User: The target is ribonuclease P protein component from Acidobacteriota: MRHTLRPHERVRRRPEFLQAYEQGRKHHARFMTMFARECSLPAARLGVSATRKFGPAVVRNRAKRRARELFRHHKPMPGVDLVIIPRRGFDTVAFQELVTDFLSALRRLRVRVVANEGMAT

The starting nanobody, numbered sequentially along its chain, is: EVQLVESGGGLVQAGGSLRLFCAASGFTFSSSNMAWLRQAPGKRREWVALINSEGETNYADSVKDRFTISRDNAKNTVSLQMNSLKPEDTAIYFCARWTGFRFDLWGQGTQVTVSS

The structures and binding effects here are all model predictions, so experiments might show something different.

What does W98F/R102P do in the first round?

Reply: Predicted affinity is far lower. In the starting binder's CDR3, W98 lies against target S40, L41 and P42, while R102 forms a salt bridge with target E38. The variant cannot be placed reliably. A smaller ring, a lost charge or proline's rigid backbone could each be responsible.

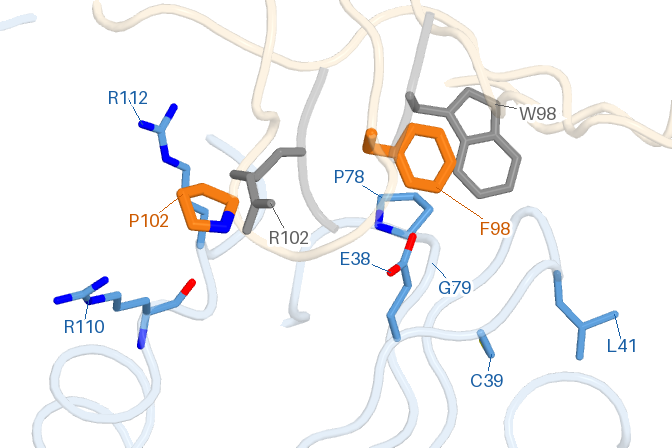
W98F/R102P is shown near target E38, L41 and P78, with old side chains gray, new ones orange and target residues blue. Here and below, any dashes link polar atoms that lie close in one sampled model; only those that persist from model to model count as bonds in the text.

User: What about E56L/F101Q?

Reply: It ranks much worse. The binder's E56, in CDR2, rests on target P42, and F101, in CDR3, nestles among target R25, E38, M77, V80, R110 and V111. Glutamine offers less nonpolar surface there, but with two changes and no dependable structure, the cause is unclear.

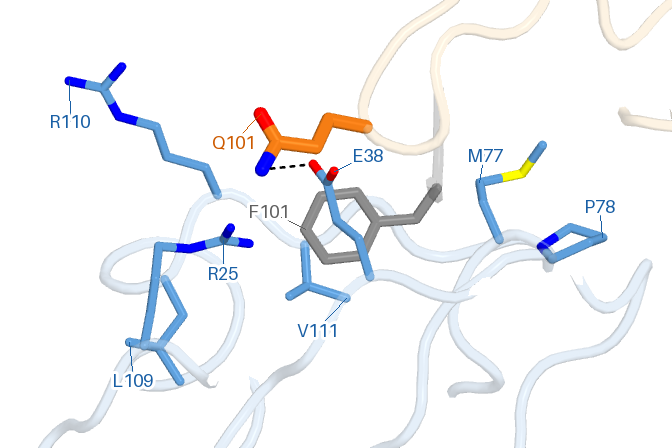
F101Q is shown with target R25, E38, M77 and V111.

User: And N33D/G100S/F101I?

Reply: This is predicted to weaken binding greatly. The binder's N33, in CDR1, hydrogen bonds to target S40, and G100 skims target E38, C39, P78 and G79. The changes add a charge, put a side chain on the glycine and remove a ring. The binding geometry becomes uncertain, so their effects cannot be separated.

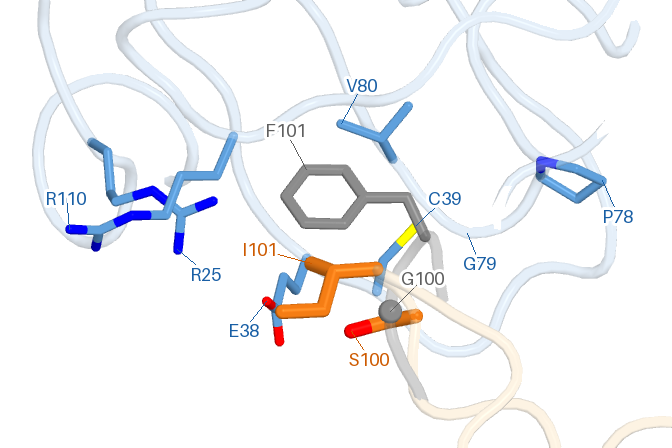
F101I and G100S are laid onto the earlier design's pose, beside target E38, C39, G79 and V80.

User: How does N58L/F101L fare?

Reply: It ranks worse, with no reliable placement. The binder's N58, in CDR2, hydrogen bonds to the backbone of target P42, which a leucine side chain cannot do. Losing the F101 ring may also contribute.

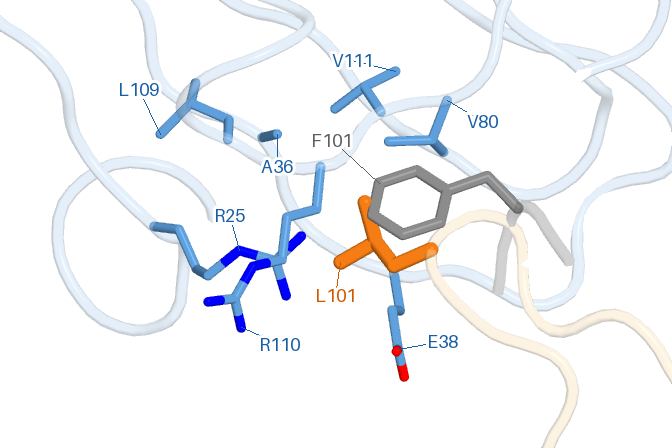
F101L is shown among target R25, E38, V80 and V111.

User: What happens with F101V alone?

Reply: Predicted affinity is much lower. No trustworthy complex emerges, but valine is probably too short to span the target surface from R25 to V111 as phenylalanine does.

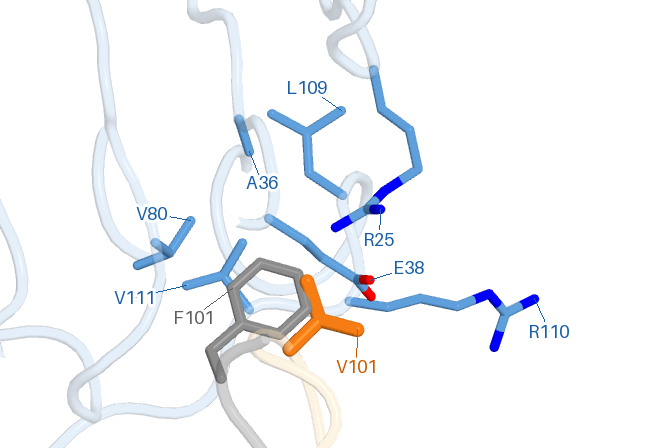
F101V is shown with target R25, V80 and V111.

User: And with L50F/T57S/F101L?

Reply: That variant ranks far worse and has no well-defined position on the target. In the binder's CDR2, L50 touches target P42 and P78, while T57 only grazes P42. A ring at 50 might crowd those prolines, though F101L is again a suspect.

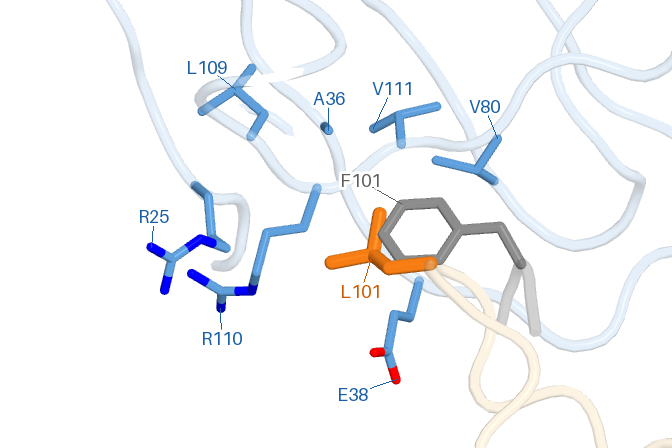
F101L is shown near target A36, E38, V80 and R110.

User: What does F103Y do?

Reply: It is predicted to weaken binding. The binder's F103, in CDR3, leans on target M77. The added hydroxyl may suit that nonpolar contact poorly, although the structure is too uncertain to say.

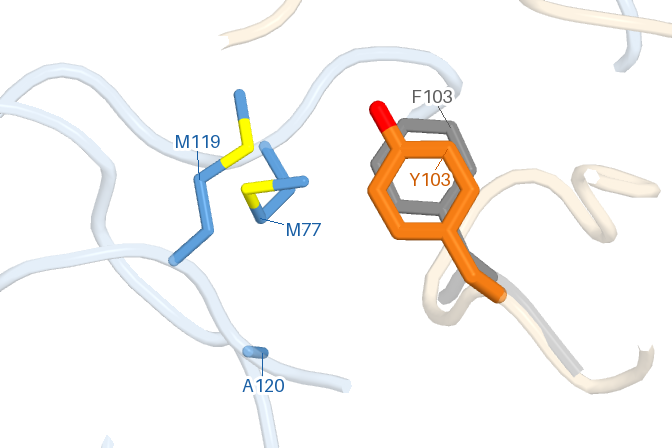
F103Y is laid onto the earlier design's pose, near target M77, M119 and A120.

User: What about E56D/G100S/F103H?

Reply: Predicted affinity is far lower. The changes shorten the side chain at target P42, add bulk near target G79 and put a more polar ring by target M77. Without a credible bound structure, none can be singled out.

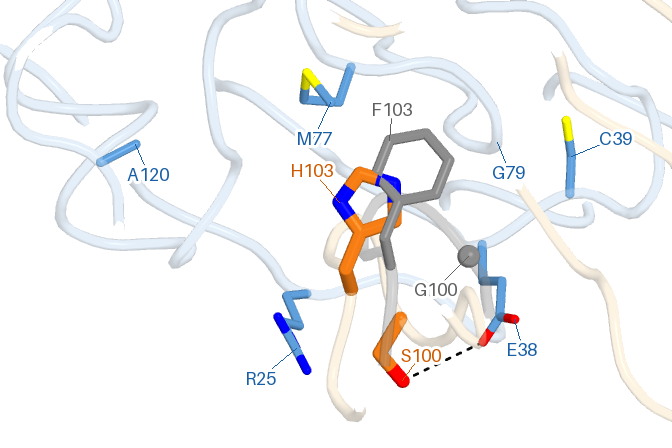
G100S and F103H are shown with target E38, C39, M77 and G79.

User: How does L50I/E54K/E56Q compare?

Reply: It ranks better and becomes the current lead. The binder's I50 keeps target P78 but lets go of P42, Q56 still rests on P42, and position 54 in CDR2 makes no lasting contact before or after.

Elsewhere, binder W98 trades target S40 and P42 for M77 and a hydrogen bond to the P78 backbone. Framework W47 reaches target V114, and R102 loses its salt bridge. With contacts both gained and lost, no single change can take the credit.

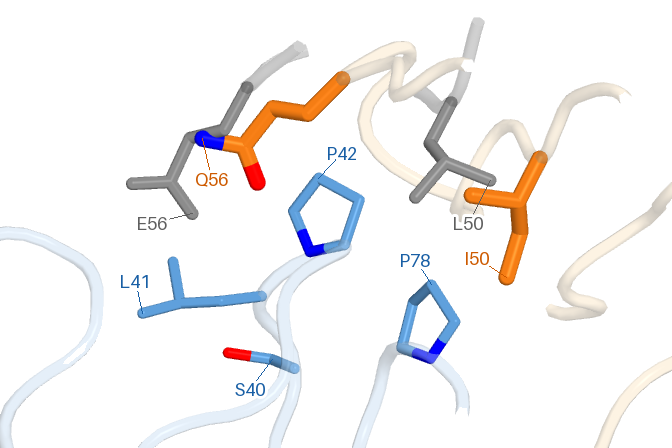
L50I and E56Q are shown with target S40, L41, P42 and P78.

User: What does I50M/F101Q do to the current lead?

Reply: It is predicted to weaken binding sharply. In the current lead, I50 touches target P78, and F101 lies against target R25, A36, R37, E38 and V111. The variant's placement is unreliable, and either change could be the cause.

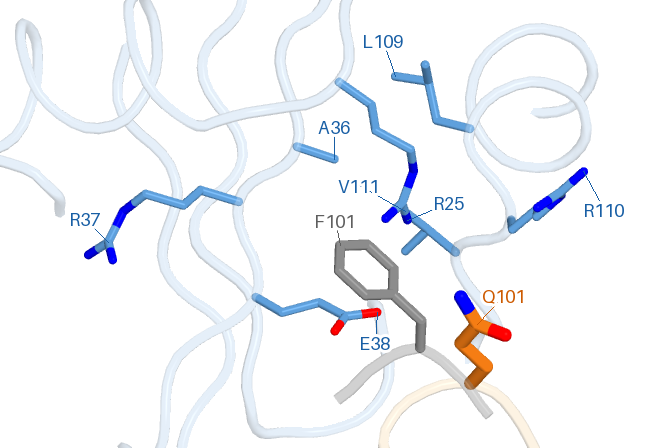
F101Q is shown beside target R25, A36, R37 and E38.

User: And F101Q by itself?

Reply: That also ranks far worse, with no settled binding geometry, so I50M is not needed for the drop. In this loop as it stands, glutamine apparently cannot make up for the ring's packing.

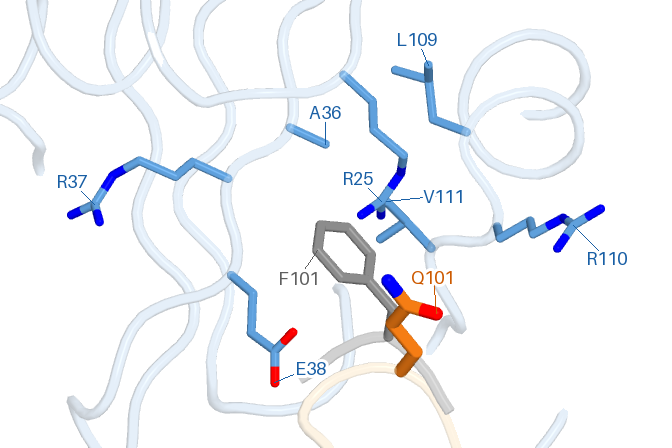
F101Q is shown with target R25, E38 and V111.

User: What about T99V/F101Q?

Reply: Predicted affinity is far higher, making this the current lead. The binder shifts on the target, and Q101 hydrogen bonds to the backbone of target M77 and R112 while touching V80 and R112. Binder W98 regains target S40 and P42 and leaves M77, as W47 leaves M77 and V114.

The binder's T99 only brushed target E38, and V99 has no stable contact, yet this change is all that separates the last two rounds. Valine may shape CDR3 so that the glutamine amide, both a donor and an acceptor, can meet the target backbone. T99V is not tested alone, so the gain belongs to the pair.

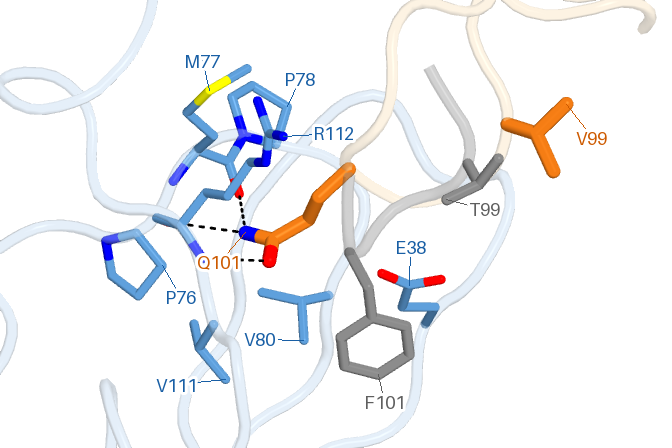
F101Q and T99V are shown with target E38, M77, V80 and R112.

User: What does I50M do on this background?

Reply: It is predicted to strengthen binding and is carried into the current lead. The binder's I50 now touches target P42 and P78, whereas M50 touches only P78. However, W98 adds target L41, and the Q101 backbone gains a hydrogen bond to target E38. Flexible, unbranched methionine may let CDR3 settle more closely.

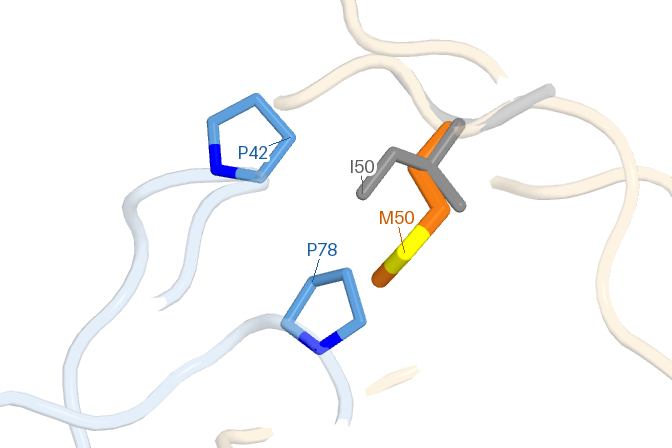
I50M is shown with target P42 and P78.

User: How about Q101H?

Reply: It ranks much worse. The binder's H101 hydrogen bonds to target E38 and touches V80 and V111, but the bonds to the M77 and R112 backbone disappear. Polarity alone seems insufficient, and glutamine's reach and geometry probably matter.

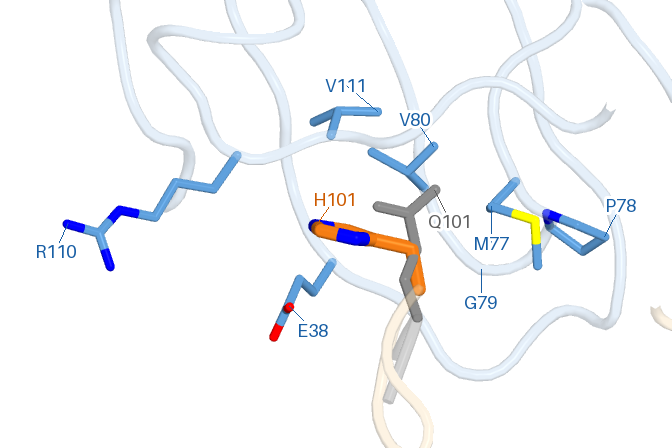
Q101H is shown among target E38, M77, V80 and V111.

User: And Q56G/G100P?

Reply: Predicted affinity is much lower. The binder's G56 hardly reaches target P42, while P100 presses on target E38 and G79. Binder Q101 loses its bond to E38 and its packing with G79 and R112. New hydrogen bonds, from N58 to target H8 and between the Q101 and target P78 backbones, evidently do not compensate. Proline may distort the loop, but the lost side chain at 56 could matter too.

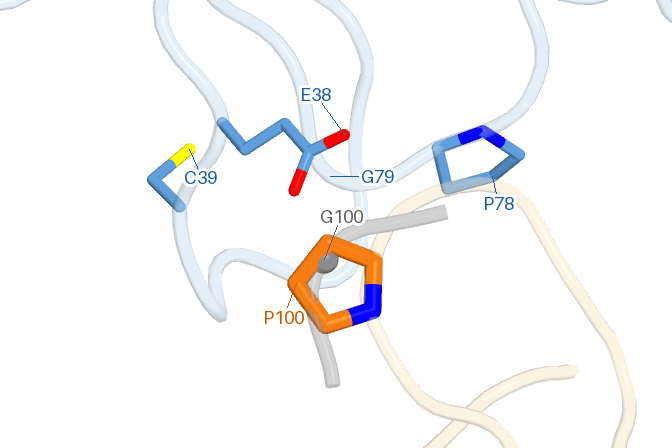
G100P is shown with target E38, C39, P78 and G79.

User: What comes of N52R/Q101R/F103G?

Reply: The variant ranks far worse and cannot be positioned with confidence. It replaces the binder's N52 in CDR2, which hydrogen bonds to the target S40 backbone, along with the Q101 amide and the ring against target M77. Any of these losses could hurt.

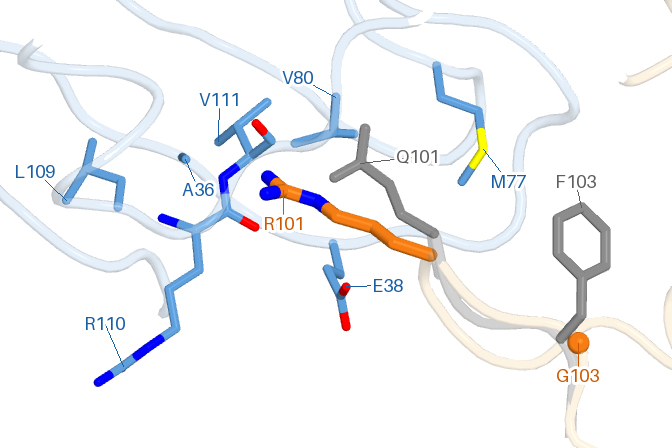
Q101R and F103G are laid onto the earlier design's pose, near target E38, M77, V80 and R110.

User: What if Q101F restores the original residue?

Reply: That is predicted to weaken binding substantially. The ring touches target E38, G79, V80, R110 and V111 but makes none of glutamine's hydrogen bonds. The preference at binder position 101 thus reverses with context: phenylalanine ranks better beside T99, and glutamine beside V99.

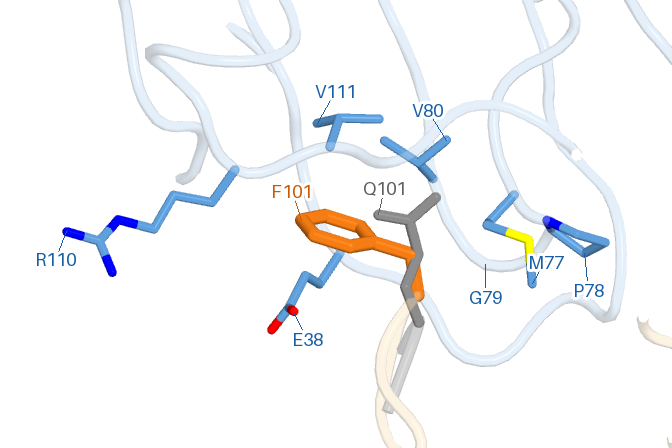
Q101F is shown with target E38, G79, V80 and V111.

User: What about W98F alone?

Reply: Predicted affinity is far lower. The binder's W98 covers target S40, L41 and P42, whereas F98 holds no persistent contact. M50 picks up target P42, but Q101 loses its bond to target E38. Tryptophan's larger ring system seems necessary to reach this patch.

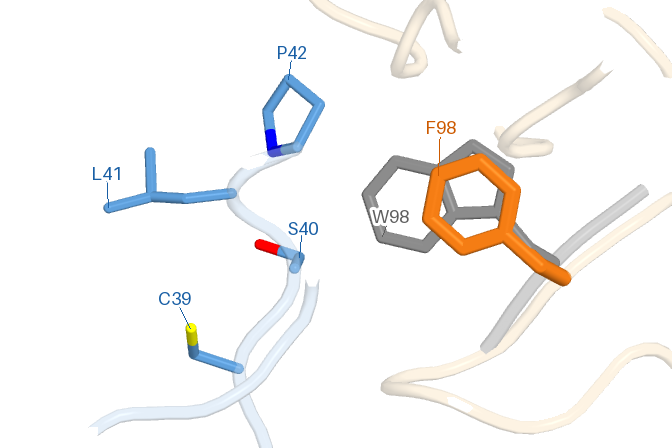
W98F is shown beside target S40, L41 and P42.

User: And T57L/F103D?

Reply: It ranks worse. The binder's L57 only grazes target P42, as threonine did, and D103 touches target M119 instead of M77. Binder N33 gains a hydrogen bond to target S40, while Q101 loses its bond to E38. Losing the ring against M77 is a plausible cause, though this round does not isolate it.

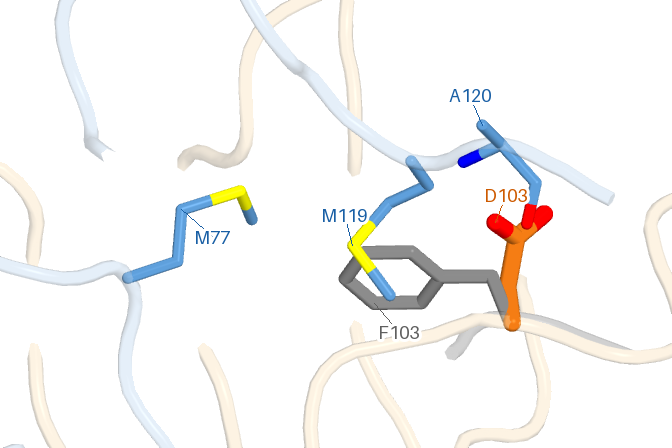
F103D is shown with target M77, M119 and A120.

User: Which design comes out best, and what does this target want?

Reply: The best carries L50M/E54K/E56Q/T99V/F101Q. It ranks far better than the start, and its interface is predicted with confidence.

Its sequence is: EVQLVESGGGLVQAGGSLRLFCAASGFTFSSSNMAWLRQAPGKRREWVAMINSKGQTNYADSVKDRFTISRDNAKNTVSLQMNSLKPEDTAIYFCARWVGQRFDLWGQGTQVTVSS

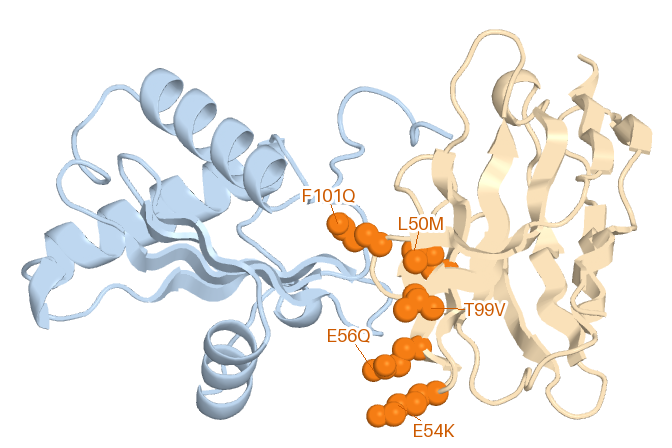
The whole final complex is shown with the target pale blue, the binder pale orange and side chains that differ from the start as orange spheres.

The predictions favor a binder that grips two target stretches, E38 to P42 and M77 to V80, along with R112. In CDR3, they favor tryptophan at 98 against target S40, L41 and P42, and glutamine at 101, paired with valine at 99, bonding to target E38 and the M77 and R112 backbone. Phenylalanine at 103 covers target M77, and R102 pairs with target E38.

Around these, the binder's M50 and W47 provide nonpolar contact with target P78, N52 and N58 offer amides to the backbone of target S40 and P42, and Q56 rests on P42. Support for N52, Q56, N58, G100 and R102 is less direct, since none is changed alone.

The predictions argue against a smaller ring at 98, tyrosine at 103, glutamine at 101 without V99, and histidine or phenylalanine at 101 once V99 is present.